The target was a ParB/Sulfiredoxin domain-containing protein from Chryseobacterium.

Target sequence: MKKTSSIFKKNPEKHDYPAAKDYLELIYDEQKTAGIIKKLTEATTIYKKCKDVFRASELPLLPRENKYVQEDLQKIKKEIKISPILLVRGNNKLIIADGYHRMCASYHLNEDLELPCRLV

Starting nanobody, numbered sequentially rather than by an antibody scheme: QVQLQESGGGLVQAGGSLRLSCTYSGQGFEDRIMGWFRQAPGKERETVATIYVSINHKQYADAVKGRFTISRDNAKDTVYLEMNSLKPEDTAVYYCASLYTPSSSGSSLNWGQGTQVTVSS

Co-folded model of the target and the binder:
Amino acid sequence: MKKTSSIFKKNPEKHDYPAAKDYLELIYDEQKTAGIIKKLTEATTIYKKCKDVFRASELPLLPRENKYVQEDLQKIKKEIKISPILLVRGNNKLIIADGYHRMCASYHLNEDLELPCRLV
Amino acid sequence: QVQLQESGGGLVQAGGSLRLSCTYSGQGFEDRIMGWFRQAPGKERETVATIYVSINHKQYADAVKGRFTISRDNAKDTVYLEMNSLKPEDTAVYYCASLYTPSSSGSSLNWGQGTQVTVSS
Repeated sequence: MKKTSSIFKKNPEKHDYPAAKDYLELIYDEQKTAGIIKKLTEATTIYKKCKDVFRASELPLLPRENKYVQEDLQKIKKEIKISPILLVRGNNKLIIADGYHRMCASYHLNEDLELPCRLV
Repeated sequence: QVQLQESGGGLVQAGGSLRLSCTYSGQGFEDRIMGWFRQAPGKERETVATIYVSINHKQYADAVKGRFTISRDNAKDTVYLEMNSLKPEDTAVYYCASLYTPSSSGSSLNWGQGTQVTVSS
């Protein structure tokens, strides 16, 4: 049975922030997105249950057969740690700015798994 | 390289209908989040509808629920926005966008150039 600390890195990687920026630019303009990214880089890591993040985001669970969910599951099987989840408070729902596939992979392992997150 | 081509905009009377099309050129259409966005003069761009192509999962802005339908045609790498019961308030430039987020190192966001929709009263 794998624990959060054996699955996840403590801190996001540099490349996670450009991915979050691309997603957030679907919702916000460049100036607001840049501000949100800065806050995410400065936030502390907190922990949320995988199933709670899914419910708050209203996003569907992707199947195990999804190419990128499989890549994350393979990383976990090979004991290669994956990055924390980047979250942003939206008007009516939680926005997963980066880490949706990692969340899906984690859910398939254990829906109650604690996810390291940065939330702003 | 990803390219998006929008079509189907125009002038229509209130209560009328239009169908917008967005043709995606590039690899991996099925792995994309596709969407329609709009911007009226002097206003911020807003989300209209999005679709996770792989699972046909659709989301709509409250202002368009029940009137607009997003759909996909995987054979043509195309998404559509069927707009019914159009109101003058729907007047805007409509943009297609494509987001690829497989992992943080491979993400990309691409925008179309927009198509004008004008709804006269």

All structures and binding changes described here were predicted by computation, not observed in experiments.

Trial 1 made the replacement Tyr100His in the binder's CDR3, and the target was predicted to be held far more tightly than by the starting design. Tyrosine had both packed against target Tyr68 and hydrogen-bonded to it, whereas the smaller histidine kept only the hydrogen bond. Further along the loop, binder Ser103 took over from Ser107 against target Ala19, and Ser107 lost its hydrogen bond to target Asp22. The smaller ring may have let the loop settle better, but the contacts did not explain so large a gain. This variant became the baseline, the design on which further replacements were made.

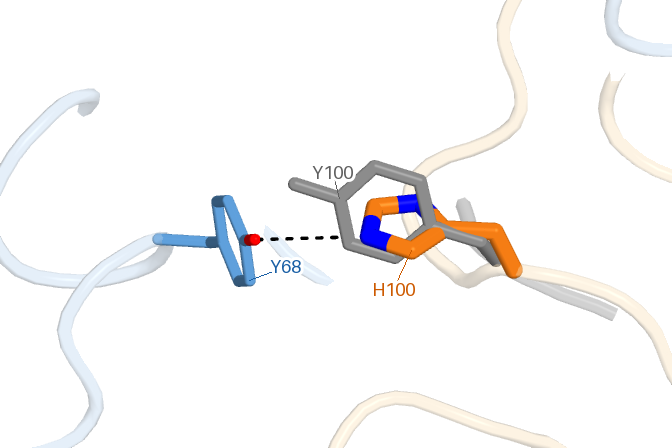
Tyr100His beside target Tyr68, with the old side chain in gray, the new one in orange and the target in blue. Only one of the repeated predictions is pictured each time, with dashes for its possible hydrogen bonds; the text goes by what most predictions agree on, which may be fewer bonds.

In trial 2, predicted binding after Ala97Tyr in CDR3 was much weaker. Alanine had only grazed target Leu26. Tyrosine packed against it, but the binder shifted, gaining some contacts while losing the hydrogen bonds from its Asp31 to target Tyr68 and from its Gln59 to target Lys93. There was probably too little room for a ring, and the baseline stood.

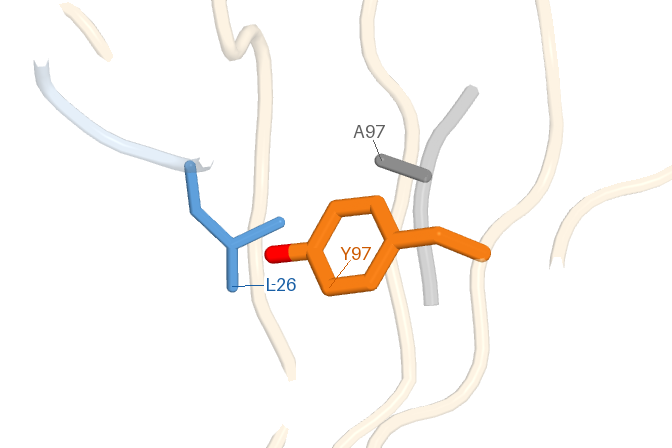
Ala97Tyr beside target Leu26.

The Asp31Trp+Pro102Asn variant of trial 3 had a weaker modelled hold than the baseline. In CDR1, Asp31 had formed a salt bridge with target Lys67 and a hydrogen bond with target Tyr68, and tryptophan merely packed against both. In CDR3, asparagine kept proline's contact with target Tyr68 but not that with His101. Losing either the charge or proline's rigidity could have been responsible, and neither replacement was kept.

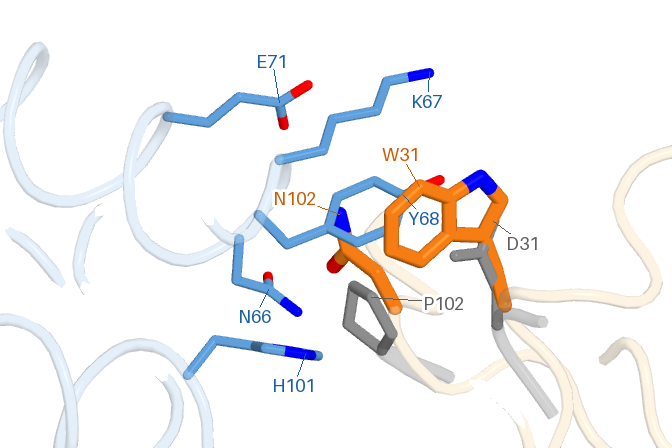
Asp31Trp+Pro102Asn with target Asn66, Lys67, Tyr68, Glu71 and His101.

With Tyr52Leu+Leu109Glu in trial 4, the target was expected to be held far more weakly. Tyr52 in CDR2 had rested on target Leu59 and Tyr100, and Leu109 in CDR3 on target Glu25 and Leu26. The variant could not be placed reliably on the target and was dropped. A carboxylate near acidic Glu25 was a plausible cause, as was the loss of the aromatic ring.

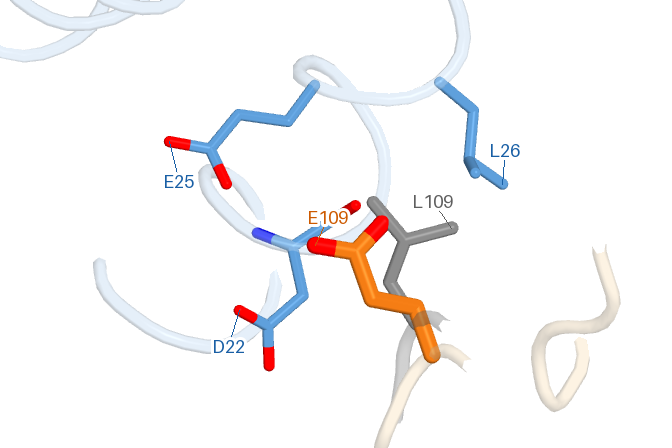
Leu109Glu with target Asp22, Glu25 and Leu26.

In trial 5, computed binding after Asp31Glu was weaker. Glutamate retained the hydrogen bond and packing with target Tyr68 but made no salt bridge to Lys67, and binder Gln59 lost its hydrogen bond to target Lys93. Since the charge was unchanged, the longer side chain presumably fitted less well. Aspartate stayed.

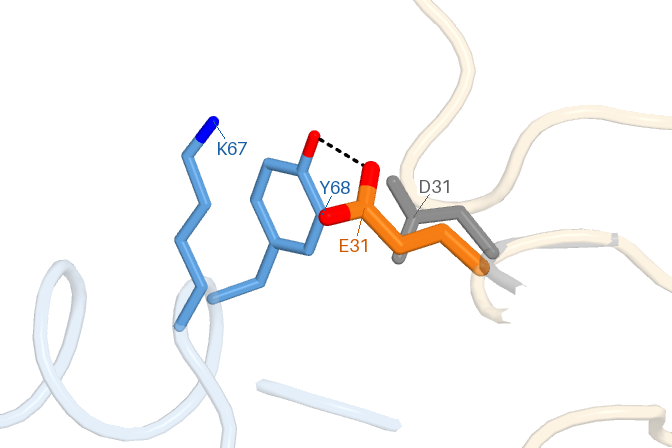
Asp31Glu with target Lys67 and Tyr68.

In the Tyr52Trp+Thr101Tyr variant of trial 6, predicted binding was stronger than in the baseline. Tryptophan laid a larger ring on the same target residues, Leu59 and Tyr100. In CDR3, threonine had only brushed target Tyr68 and His101, whereas tyrosine packed among target Tyr23, Tyr100 and His101. Binder Ile33 and Thr47 gained contacts with target Leu26, and binder His57 moved from target Pro60 to Leu59. Fuller burial of the target's aromatic patch probably outweighed the hydrogen bonds lost by binder Arg45 and His100. Both replacements entered the baseline, their separate shares unknown.

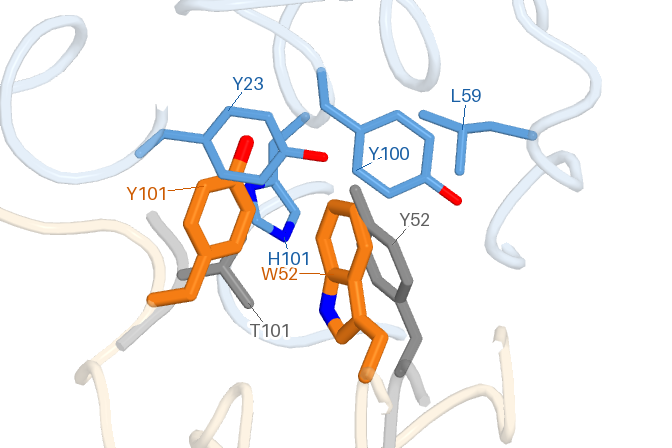
Tyr52Trp+Thr101Tyr with target Tyr23, Leu59, Tyr100 and His101.

Trial 7 introduced Ser54Asp+His57Tyr in CDR2, and the target was predicted to be held more tightly. Serine had made no lasting contact, and aspartate just reached target Asn66. Tyrosine covered both target Leu59 and Pro60 where histidine had covered only Leu59, although binder Ile55 gave up Pro60. The broader ring may have suited this nonpolar stretch, but a contribution from aspartate could not be excluded. Both were carried forward.

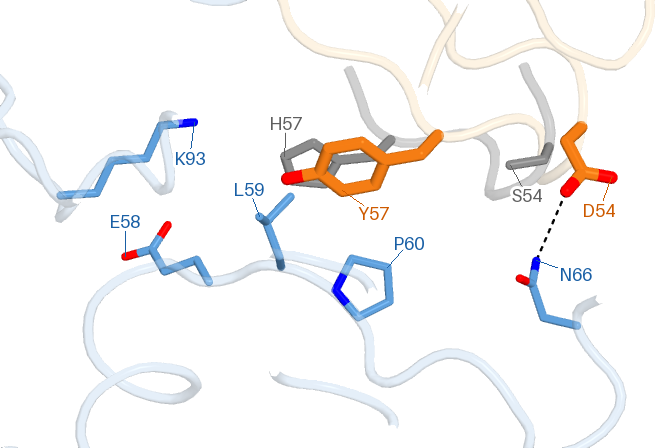
Ser54Asp+His57Tyr with target Glu58, Leu59, Pro60, Asn66 and Lys93.

In trial 8, modelled binding after Gly106His in CDR3 was about the same. Glycine had lightly touched target Pro18 and Asp22, and histidine found no stable partner, suggesting that this position contributed little. New contacts elsewhere, including a hydrogen bond from binder Tyr57 to target Lys93, brought no clear benefit, and the baseline kept glycine.

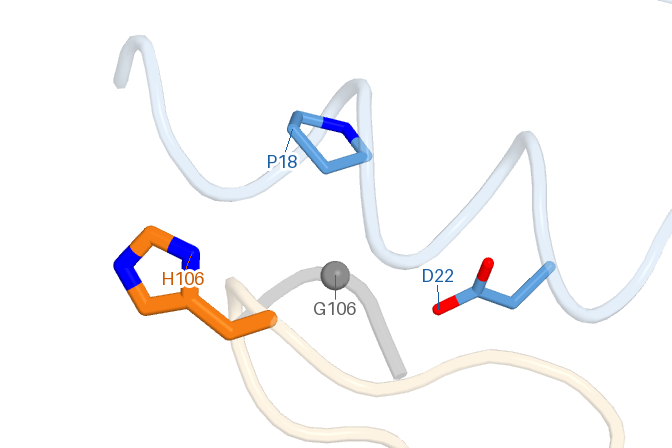
Gly106His with target Pro18 and Asp22.

The Leu99Val+Leu109Ser variant of trial 9 had a far weaker predicted grip than the baseline. In CDR3, valine preserved the packing of Leu99 against target Asp22 and Leu26 and added Tyr23. Serine abandoned target Glu25 and Leu26 to hydrogen-bond with Asp22. New polar contacts apparently could not make up for thinner hydrophobic cover around Leu26, although either replacement could have contributed. Both leucines stayed.

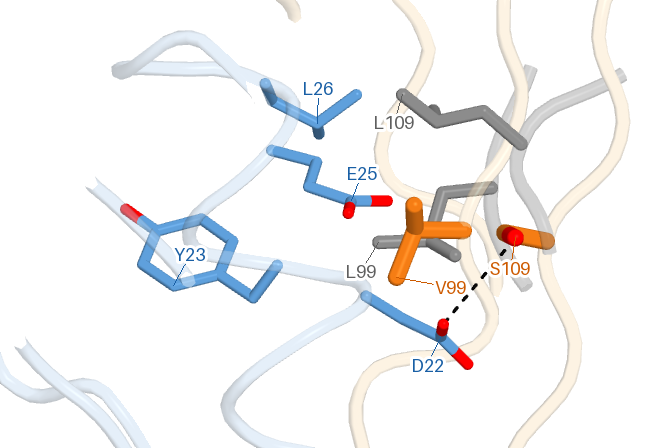
Leu99Val+Leu109Ser with target Asp22, Tyr23, Glu25 and Leu26.

With Leu99Val+Ser108Ala in trial 10, the target was expected to be held much more weakly. Valine still met target Asp22 and Leu26, and alanine lost only serine's faint contact with Asp22. Farther away, binder Ile55, Tyr57 and Gln59 parted from target Leu62, Pro60 and Lys93, respectively. The shorter, branched valine may have changed how the binder sat, but it was never tested alone. The pair was discarded.

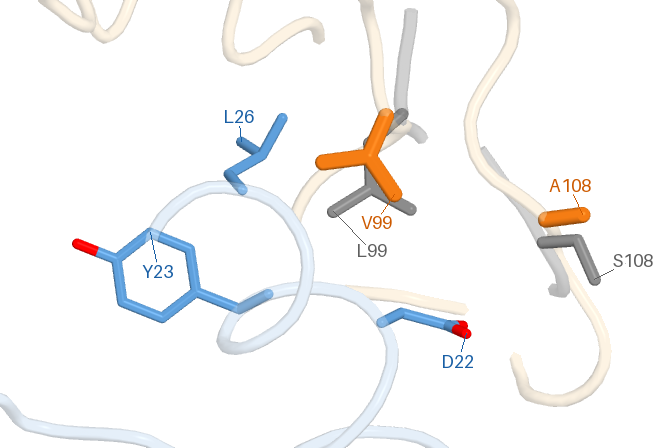
Leu99Val+Ser108Ala with target Asp22, Tyr23 and Leu26.

In trial 11, computed binding after Tyr101Met was weaker. Tyrosine's packing with target Tyr23, Tyr100 and His101 gave way to glancing contacts with Tyr68 and His101. This single replacement suggested that a flat ring filled the aromatic site better than a flexible hydrophobic chain, and the baseline kept Tyr101.

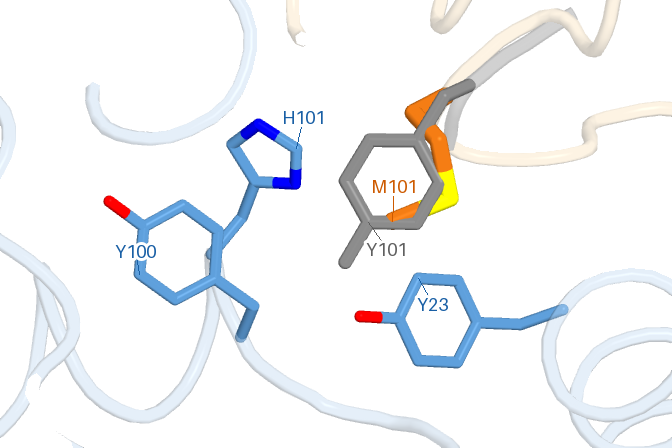
Tyr101Met with target Tyr23, Tyr100 and His101.

In the Tyr101Val+Ser108Lys variant of trial 12, predicted binding was far weaker than in the baseline. Like methionine, valine only skimmed target Tyr68 and His101. Lysine formed no lasting contact, even though serine had lain near the oppositely charged target Asp22. The steeper decline could have come from valine's small size, the change at binder position 108 or both, and neither was adopted.

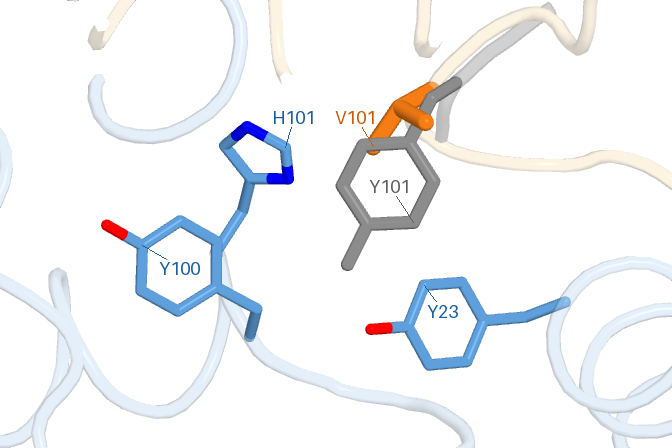
Tyr101Val with target Tyr23, Tyr100 and His101.

Trial 13 tested Trp52Gln+Ser107Tyr, and the target was predicted to be held far more loosely. In the baseline, tryptophan spanned target Tyr23, Leu59 and Tyr100, whereas glutamine scarcely reached Tyr100. Tyrosine at binder position 107 stayed as marginal to target Asp22 as serine had been. The binder shifted, and its Leu109 left target Glu25. Loss of the broad indole surface seemed the likelier cause, and the baseline was unchanged.

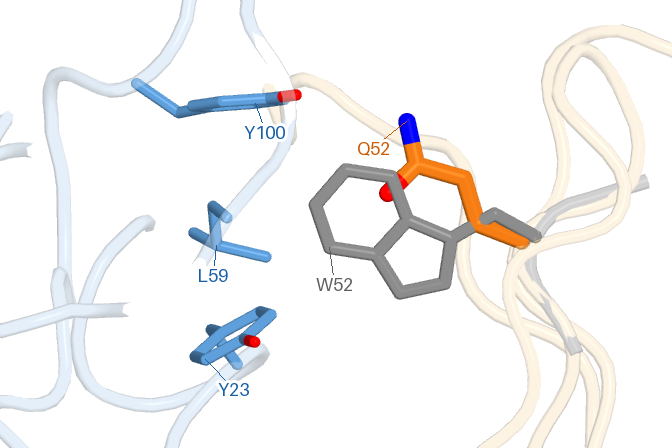
Trp52Gln with target Tyr23, Leu59 and Tyr100.

In trial 14, modelled binding after Trp52Ala+Leu109Glu was much weaker. No dependable arrangement of the complex emerged, so there were no new contacts to interpret. Alanine presumably left the surface of target Tyr23, Leu59 and Tyr100 uncovered, while glutamate put a charge where leucine had lain against target Glu25 and Leu26. The variant was set aside.

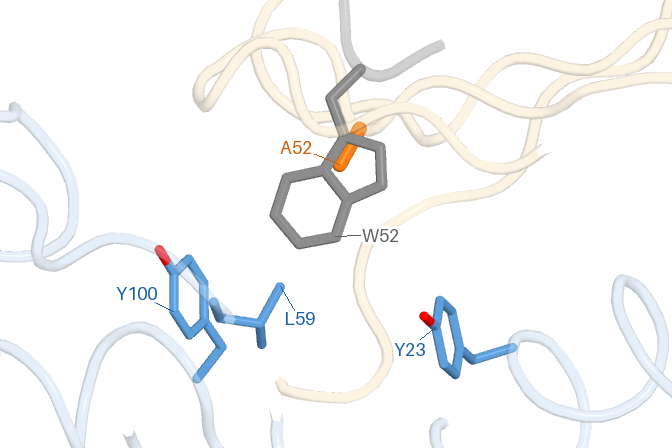
Trp52Ala with target Tyr23, Leu59 and Tyr100.

The Asp31Glu+Leu109Ser variant of trial 15 had a far weaker computed hold than the baseline. This time glutamate kept all of aspartate's contacts, including the salt bridge to target Lys67, so its extra length did not always break that pairing. Serine lost leucine's packing on target Glu25 and Leu26, and the CDR2 contacts rearranged. The missing leucine was the more obvious suspect, although Asp31Glu alone had also been unfavorable. Neither replacement was kept.

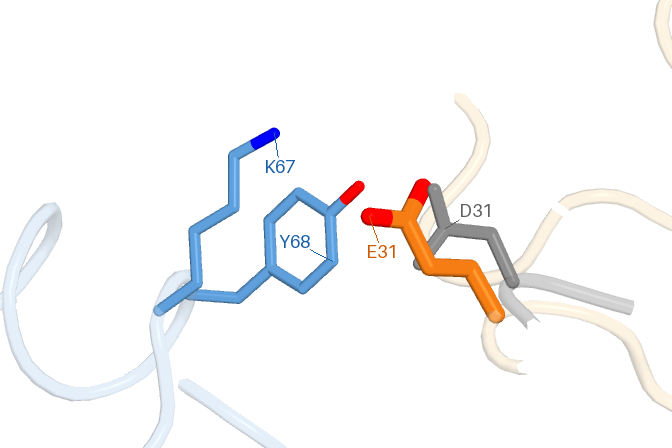
Asp31Glu with target Lys67 and Tyr68.

The best design overall was the baseline set in trial 7. It carried Tyr52Trp+Ser54Asp+His57Tyr+Tyr100His+Thr101Tyr, had a confidently modelled interface and was predicted to bind far more strongly than the starting nanobody.

Final sequence: QVQLQESGGGLVQAGGSLRLSCTYSGQGFEDRIMGWFRQAPGKERETVATIWVDINYKQYADAVKGRFTISRDNAKDTVYLEMNSLKPEDTAVYYCASLHYPSSSGSSLNWGQGTQVTVSS

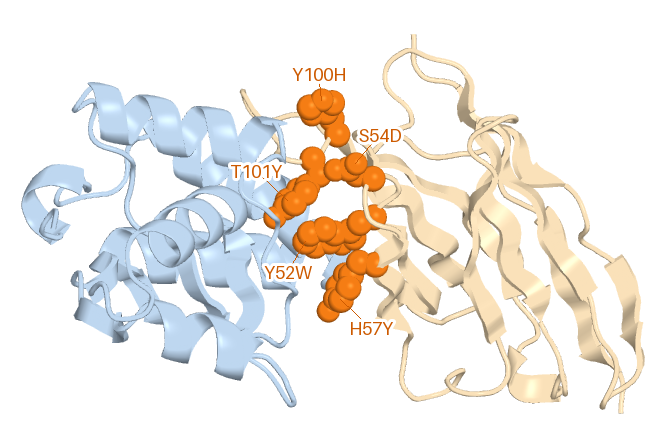
The final complex, with the target in pale blue, the binder in pale orange and the side chains that differ from the start as orange spheres.

The predictions favored large aromatic side chains against the target patch formed by Tyr23, Leu59, Tyr100 and His101, supplied by binder Trp52 and Tyr101. Binder Tyr57, introduced together with Asp54, extended that cover to target Pro60. They also favored nonpolar packing around target Leu26, where binder Leu99 and Leu109 joined Ile33 and Phe37. Among the binder's polar residues, aspartate was preferred at position 31, facing target Lys67 and Tyr68, and histidine was strongly preferred to tyrosine at position 100, for reasons that remained unclear.

They argued against a bulky ring at binder position 97, nonaromatic side chains at 52 or 101, and serine or glutamate in place of Leu109. Shortening Leu99 and replacing Ser108 also looked risky, although the warnings for positions 52, 99, 108 and 109 all rested on paired replacements. Hydrogen bonds gained elsewhere did not rescue the predicted binding of variants that gave up the central aromatic or leucine packing.